# Nanobody mutations against Rugamonas TonB

The target is the energy transducer TonB from Rugamonas.

Target sequence: MSLLAGLLTSCYRQPTVLPPPPVTRAPAPAPTPAPGTRQAANLDDYKIQVARHIVAANPKQIFYGTLPPMLPAIVVLDFTIDSNGNIGNLRVHRSRDEDASSIAMNAVRQAEPLPRPGALLRGRHLAVTETFLFNRDYQFQLRTLAGPQ

Starting nanobody, numbered sequentially along its chain: QVQLQESGGGLVQAGGSLRLSCTVSGRTFNLYAMGWFRQAAGKGREFVAAMSVSGSKTYHTDSVKGRFTISKDSAKNTMYLQMNSLKPEDTAVYYCAHAVAARHIYEGEGGLNWGQGTQVTVSS

Structure prediction before any mutation:
Amino acid sequence: MSLLAGLLTSCYRQPTVLPPPPVTRAPAPAPTPAPGTRQAANLDDYKIQVARHIVAANPKQIFYGTLPPMLPAIVVLDFTIDSNGNIGNLRVHRSRDEDASSIAMNAVRQAEPLPRPGALLRGRHLAVTETFLFNRDYQFQLRTLAGPQ
Amino acid sequence: QVQLQESGGGLVQAGGSLRLSCTVSGRTFNLYAMGWFRQAAGKGREFVAAMSVSGSKTYHTDSVKGRFTISKDSAKNTMYLQMNSLKPEDTAVYYCAHAVAARHIYEGEGGLNWGQGTQVTVSS
């Protein structure tokens, strides 16, 4: 009967995907960023890219899961990133634990070079602040990544 | 792996001095806090001194404050314990240890990695 053929013909607007459900789409999965050369769309996305790069460079120093109710140490670092992803002016902005500060500073250095800031760079350097949240074993999470994912 | 080698122990008269050394293998020396413990015959190991990863803070047990000094030479991958005004009560096997932070050393955390130890004997 032609009804099955008519439904296929009348419903199709493109050859690659059939649209059988109602017009309301489920949210698409976020696109996977292309490796290597993708520039962040804004500063917040760039800070996430930087934070992920730091985590990837320091896999043995990362803890997963919920933050402890009392964090033994919190370290705030300031640094700059140049057009090549090189780190400058790395300093401890705030910390009460000198060993946590040393671990945090080394973790940032181990991630050099960072992703290039590209068009987000307005001068010679882009300033970044990151907060390291330590557990009792001196492993860390980064505040930039410690939200809902 | 980090490998630790203590040296510099020996026999000394009370009031004398010794310097212990702990040589650390590899390029990871500056990634660790370092410290010293000692164990007298028939007793448990006790904390003696520790140093932060950077070397900027040091910690000593009360009985050695003012007499013992912990230090390091990063170019030689070596930590030192300078022991002055030695007393017979300082007689022990001295061990070096490392940890990710000095707190794990001076709070007496179990499961630390130890060197082989070096004997210090202080005679009257």

All structures and binding outcomes here come from computation, and none has been measured experimentally.

## The CDR loops around target Glu98 and Tyr138

Step 1 introduces L31R+V100E, and the variant ranks far worse than the parent sequence. In the parent, CDR1 Leu31 has no steady contact, and CDR3 Val100 only grazes target Asp137 and Tyr138. The variant has no reliable pose. A glutamate near Asp137 could be repelled, but either mutation may be responsible.

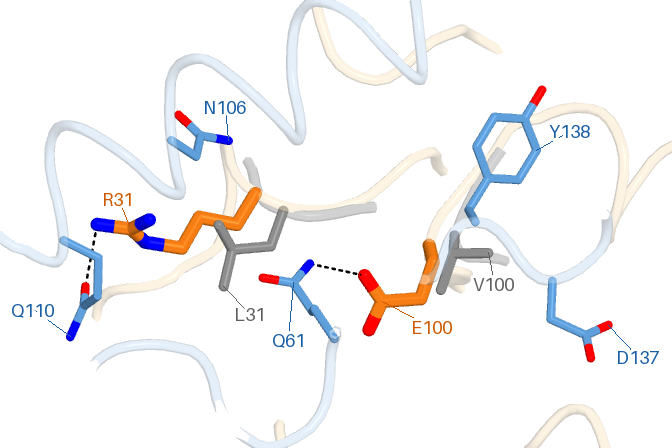
L31R+V100E near target Asn106, Asp137 and Tyr138, with old side chains gray, new ones orange and target residues blue. Dashes in these pictures mark polar contacts in a single prediction; the text follows the consensus of the predictions, so the two can differ.

Step 2, S52T+R103A, gives a much poorer predicted binder. CDR2 Ser52 hydrogen-bonds to target Glu98 in the parent, while CDR3 Arg103 brushes target Pro72 and Tyr138. Threonine keeps a hydroxyl but adds a methyl, and alanine removes a long, charged side chain. The resulting pose is uncertain, and the two effects cannot be separated.

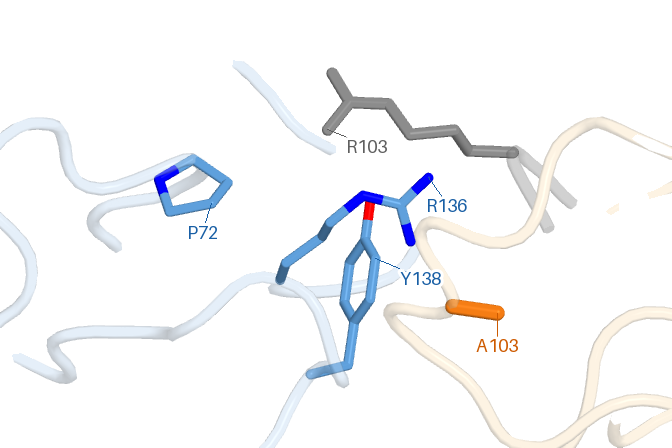
R103A overlaid on the parent pose, with target Pro72, Arg136 and Tyr138.

In step 3, S56N+V100Y is predicted to be tolerated, ranking about level with the parent. CDR2 Ser56 hydrogen-bonds to target Glu98, whereas its asparagine replacement hardly reaches it. The pose shifts, with binder Tyr100 packing against target Gln61 and binder Leu31 against target Asn106. New packing may offset the lost bond. The parent sequence is retained.

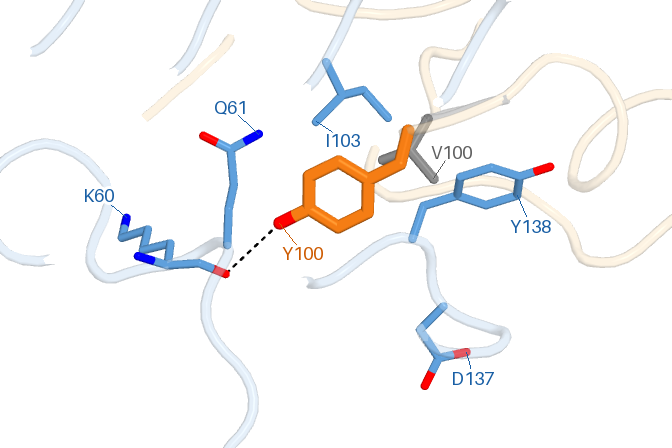
V100Y with target Gln61, Asp137 and Tyr138.

Step 4 tests S54Y alone, which comes out far behind in the prediction. CDR2 Ser54 also hydrogen-bonds to Glu98, on a target helix, and the variant cannot be placed with confidence. Tyrosine carries its hydroxyl at the far end of a ring, probably too far out to serve the same carboxylate.

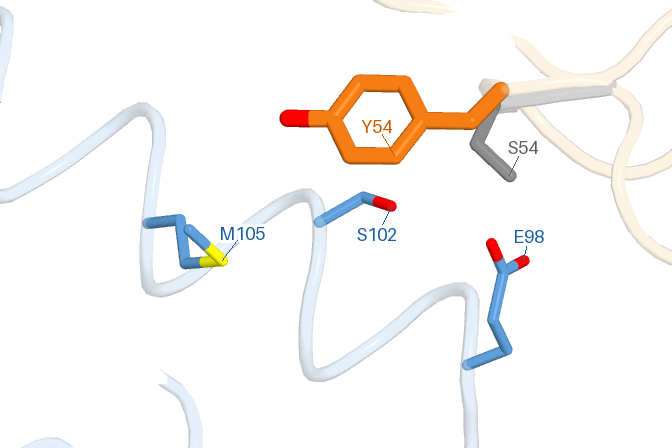
S54Y overlaid on the parent pose, with target Glu98, Ser102 and Met105.

With S52T+A101I, step 5 ranks far worse. Alongside the change at binder Ser52, isoleucine replaces CDR3 Ala101, whose methyl rests against target Asp99 and Tyr138. No dependable pose emerges. A branched side chain may crowd that space, although the threonine could also contribute.

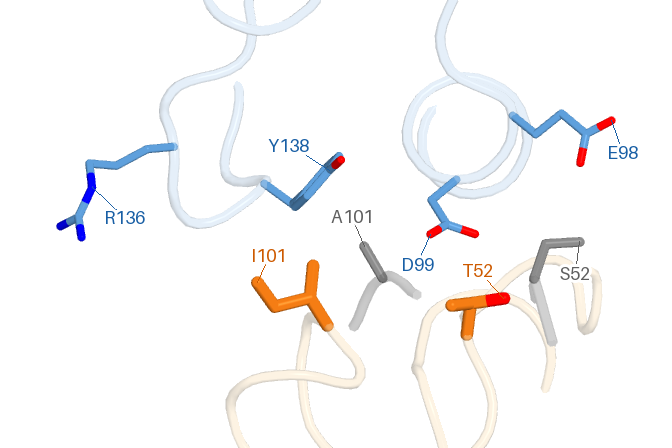
S52T+A101I with target Glu98, Asp99, Arg136 and Tyr138.

Step 6 makes A102H, which is predicted to be highly damaging. CDR3 Ala102 hydrogen-bonds through its backbone to target Asp99, and the variant has no clear binding mode. Histidine has the same backbone groups, so its ring plausibly keeps the loop from approaching closely enough to use them.

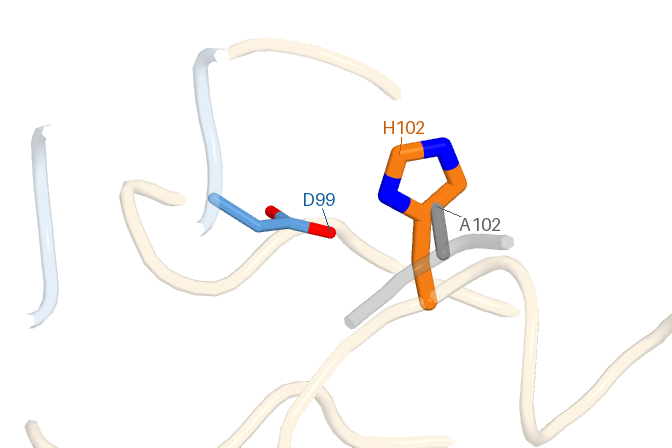
A102H beside target Asp99.

R103L, in step 7, yields a far poorer predicted binder with an unresolved pose. Binder Arg103 only lightly touches target Pro72 and Tyr138, so its contacts do not explain a loss this large. Its positive charge may suit the acidic residues of this surface, or it may support the shape of CDR3.

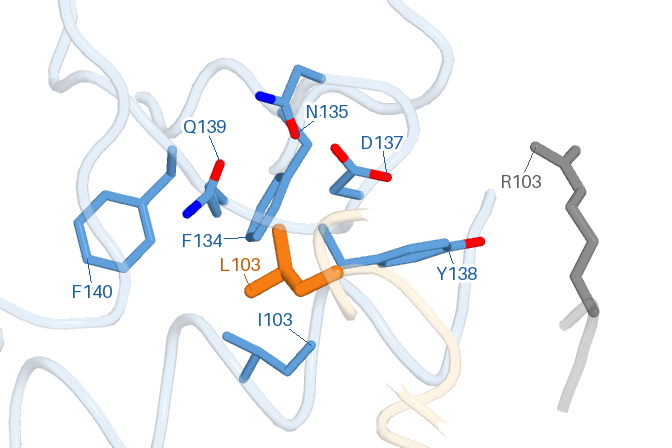
R103L overlaid on the parent pose, with target Phe134, Asp137, Tyr138 and Phe140.

## The CDR2 serines

Step 8 combines S52R+S54I and falls far behind in the prediction. Both binder serines hydrogen-bond to target Glu98 in the parent, and the variant has no trustworthy pose. Arginine could in principle pair with glutamate but may be too long here, while isoleucine offers no side-chain donor.

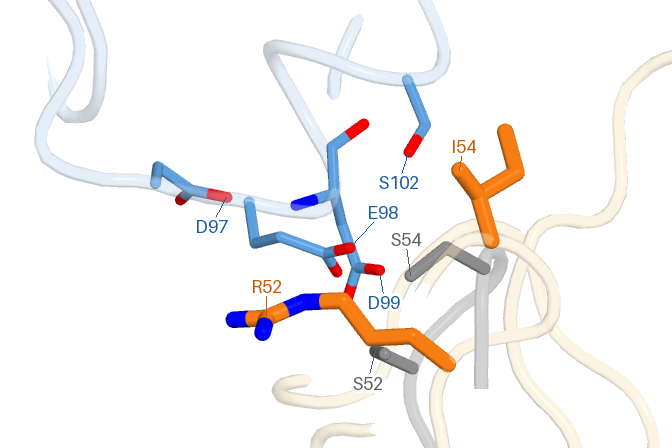
S52R+S54I overlaid on the parent pose, with target Asp97, Glu98, Asp99 and Ser102.

In step 9, S52P ranks worse, and the placement of the nanobody becomes uncertain. Proline lacks the hydroxyl with which binder Ser52 can engage target Glu98, and it also constrains the backbone. Either could unsettle CDR2. The starting design is still the parent sequence.

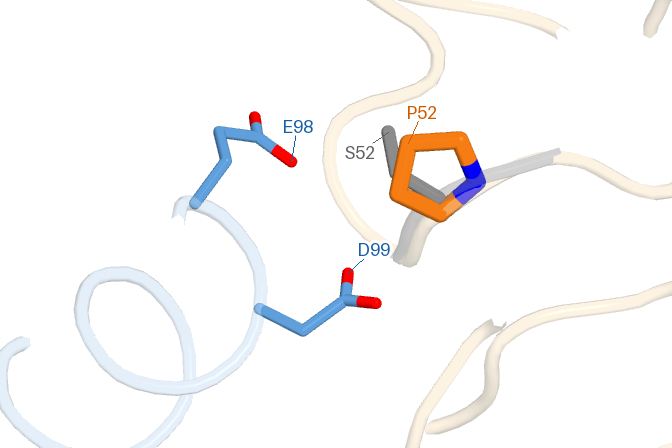
S52P overlaid on the parent pose, with target Glu98 and Asp99.

## CDR3 along target Asp99 and Arg136 to Tyr138

Step 10 introduces H104L, which is a better predicted binder. Binder His104 hydrogen-bonds to the backbone of target Arg136 and packs against Asp137 and Tyr138. Leucine keeps only the Tyr138 contact, a natural match for a nonpolar side chain. As the pose shifts, binder Arg103 takes over the bond to the Arg136 backbone, and binder Ser52 packs against target Glu98. The gain therefore seems to involve the neighbors as well as the leucine. H104L enters the parent sequence.

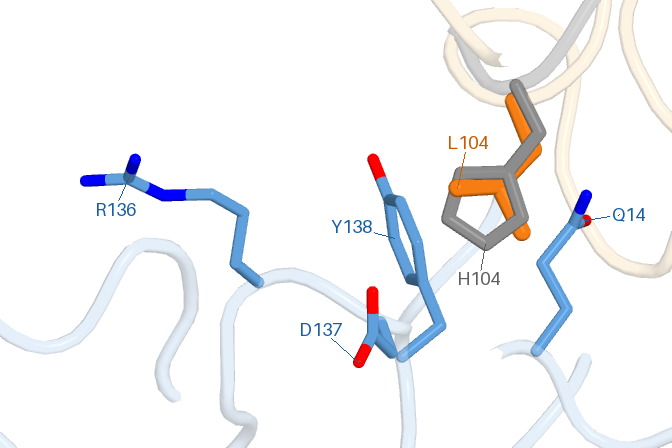
H104L with the earlier binder overlaid on the new pose, showing target Arg136, Asp137 and Tyr138.

A101T, in step 11, is predicted to be severely damaging. Binder Ala101 sits against target Asp99 and Tyr138, and with threonine there is no convincing pose. This single mutation suggests that even a modest branch is too much, which also fits the result with isoleucine in step 5.

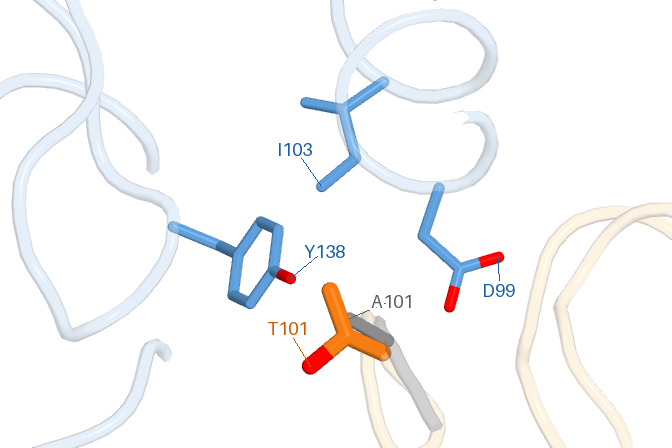
A101T overlaid on the parent pose, with target Asp99, Ile103 and Tyr138.

Step 12, A102H+E107Y, ranks far worse and leaves the pose undetermined. Binder Glu107 forms a salt bridge with target Arg136 in the starting design, but in the current parent it merely grazes target Leu4. Histidine again replaces the alanine whose backbone bonds to target Asp99. Since A102H is damaging alone in step 6, little can be concluded about the tyrosine.

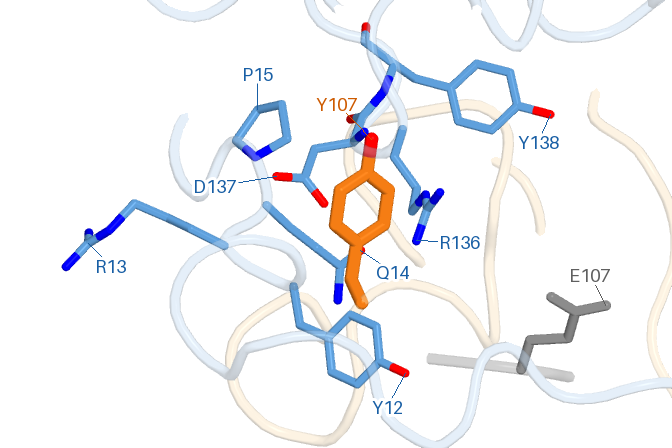
E107Y overlaid on the parent pose, with target Gln14, Arg136 and Asp137.

## The flanks of CDR3

In step 13, A99G+Y106R comes out ahead in the prediction. Neither binder position has a steady target contact before or after, so the effect is probably indirect. The pose shifts, bringing binder Val100 against target Tyr138 and binder Leu104 against target Asp137. Meanwhile, binder Ser52 and Arg103 lose their packing on target Glu98 and Tyr138, respectively. Glycine may let the loop settle differently, and arginine may complement the acidic site, but neither is tested alone. Both mutations are carried forward.

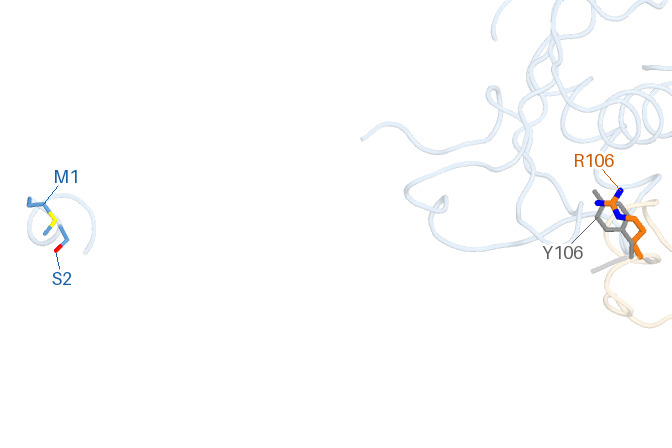
Y106R with target Met1 and Ser2.

## CDR2 against the target helix

Step 14 makes V53I, and the variant ranks better. Binder Val53 forms a backbone hydrogen bond to target Asp99 and packs against Asp99 and Ser102. Isoleucine preserves all of this and also reaches target Ile103. Its extra carbon appears to extend the hydrophobic contact while keeping the branched shape of valine. V53I joins the parent sequence.

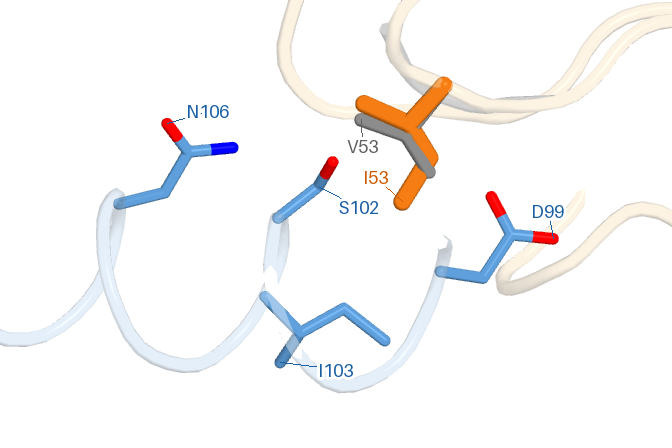
V53I with target Asp99, Ser102, Ile103 and Asn106.

## CDR3 positions 100 and 102, with CDR1

V100A+A102Y, in step 15, is a much poorer predicted binder and cannot be positioned reliably. Alanine shortens binder Val100, which now packs against target Tyr138, while tyrosine puts a large ring where binder Ala102 bonds to target Asp99. Crowding would be consistent with the histidine result, although lost packing may also matter.

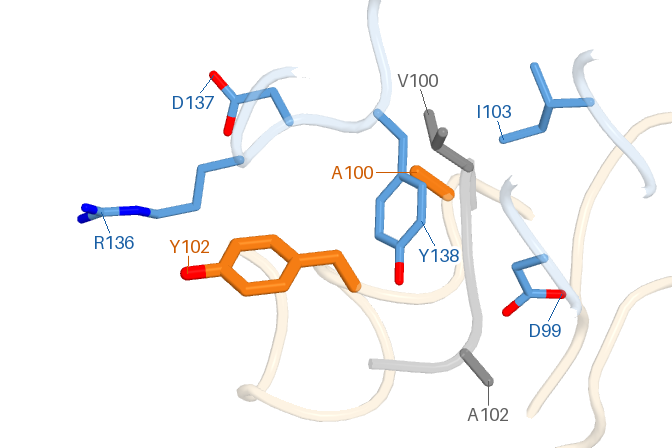
V100A+A102Y overlaid on the parent pose, with target Asp99, Ile103 and Tyr138.

Step 16 tries A102R, which lands far behind in the prediction with no well-defined pose. A positive charge near target Asp99 might seem attractive, but binder Ala102 makes that contact through its backbone. Together with histidine and tyrosine, arginine points to a limit on size at this position, whatever the charge.

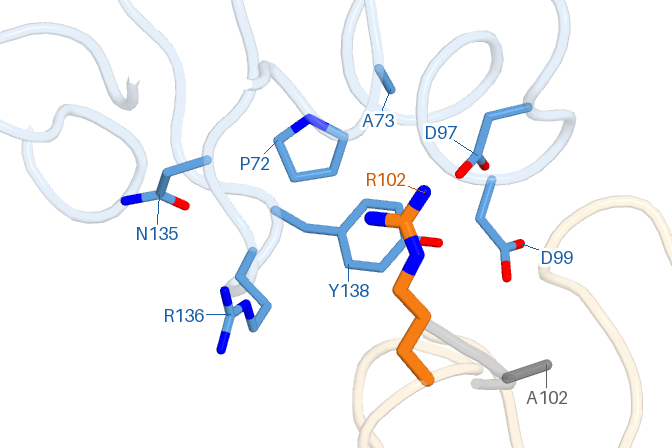
A102R overlaid on the parent pose, with target Asp97, Asp99 and Arg136.

In step 17, N30V+V100T ranks far worse, and the modelled pose is unreliable. CDR1 Asn30 only skims target Asn106 in the parent, whereas binder Val100 lies against target Tyr138. Threonine matches valine in shape but swaps a methyl for a hydroxyl, which may suit the aromatic ring less well. An effect of N30V cannot be excluded.

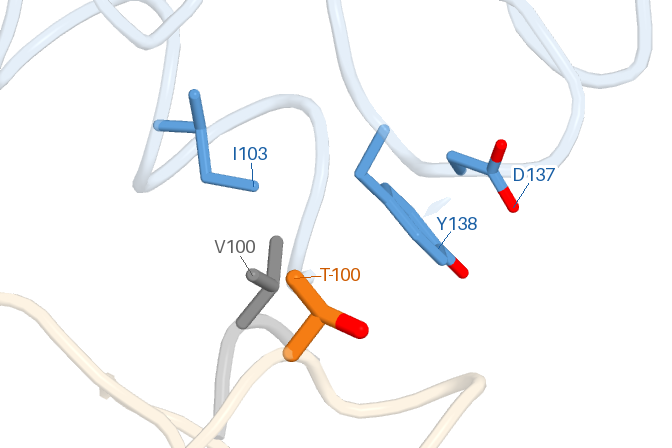
V100T overlaid on the parent pose, with target Ile103, Asp137 and Tyr138.

## What this TonB surface wants from a binder

The best design comes from step 14 and carries V53I+A99G+H104L+Y106R. It ranks far better than the starting nanobody, and its interface is predicted with confidence.

Final sequence: QVQLQESGGGLVQAGGSLRLSCTVSGRTFNLYAMGWFRQAAGKGREFVAAMSISGSKTYHTDSVKGRFTISKDSAKNTMYLQMNSLKPEDTAVYYCAHGVAARLIREGEGGLNWGQGTQVTVSS

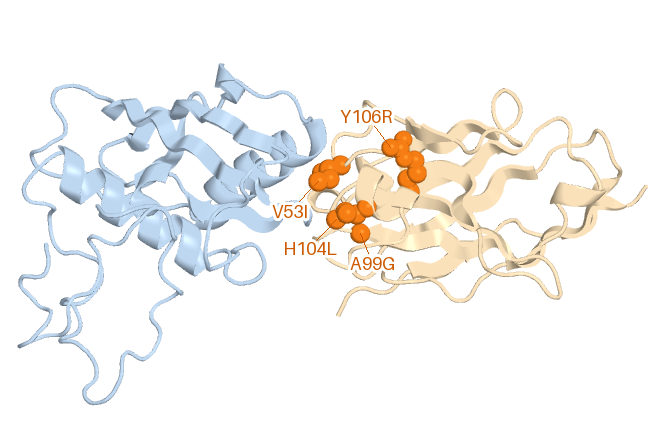
The final complex, with the target pale blue, the binder pale orange and the side chains that differ from the start as orange spheres.

In CDR2, the predictions favor serines at 52, 54 and 56, which hydrogen-bond to target Glu98. Position 56 appears the most forgiving, since asparagine is tolerated there alongside V100Y. Isoleucine at 53 bonds through its backbone to target Asp99 and packs along the helix as far as Ile103. Nearby, CDR1 Leu31 rests against target Asn106.

In CDR3, they favor alanine at 101, against target Asp99 and Tyr138, and at 102, where the backbone bonds to Asp99. Nonpolar Val100 and Leu104 pack against target Tyr138, while binder Arg103 bonds to the backbone of target Arg136. Glycine at 99 and arginine at 106 are favored as a pair, without steady contacts of their own.

The predictions argue against enlarging binder positions 101 and 102, placing proline at 52 or tyrosine at 54, and trading Arg103 for a nonpolar residue. Overall, they favor small side chains where the binder meets the target's acidic residues, with aliphatic packing against target Ile103 and Tyr138.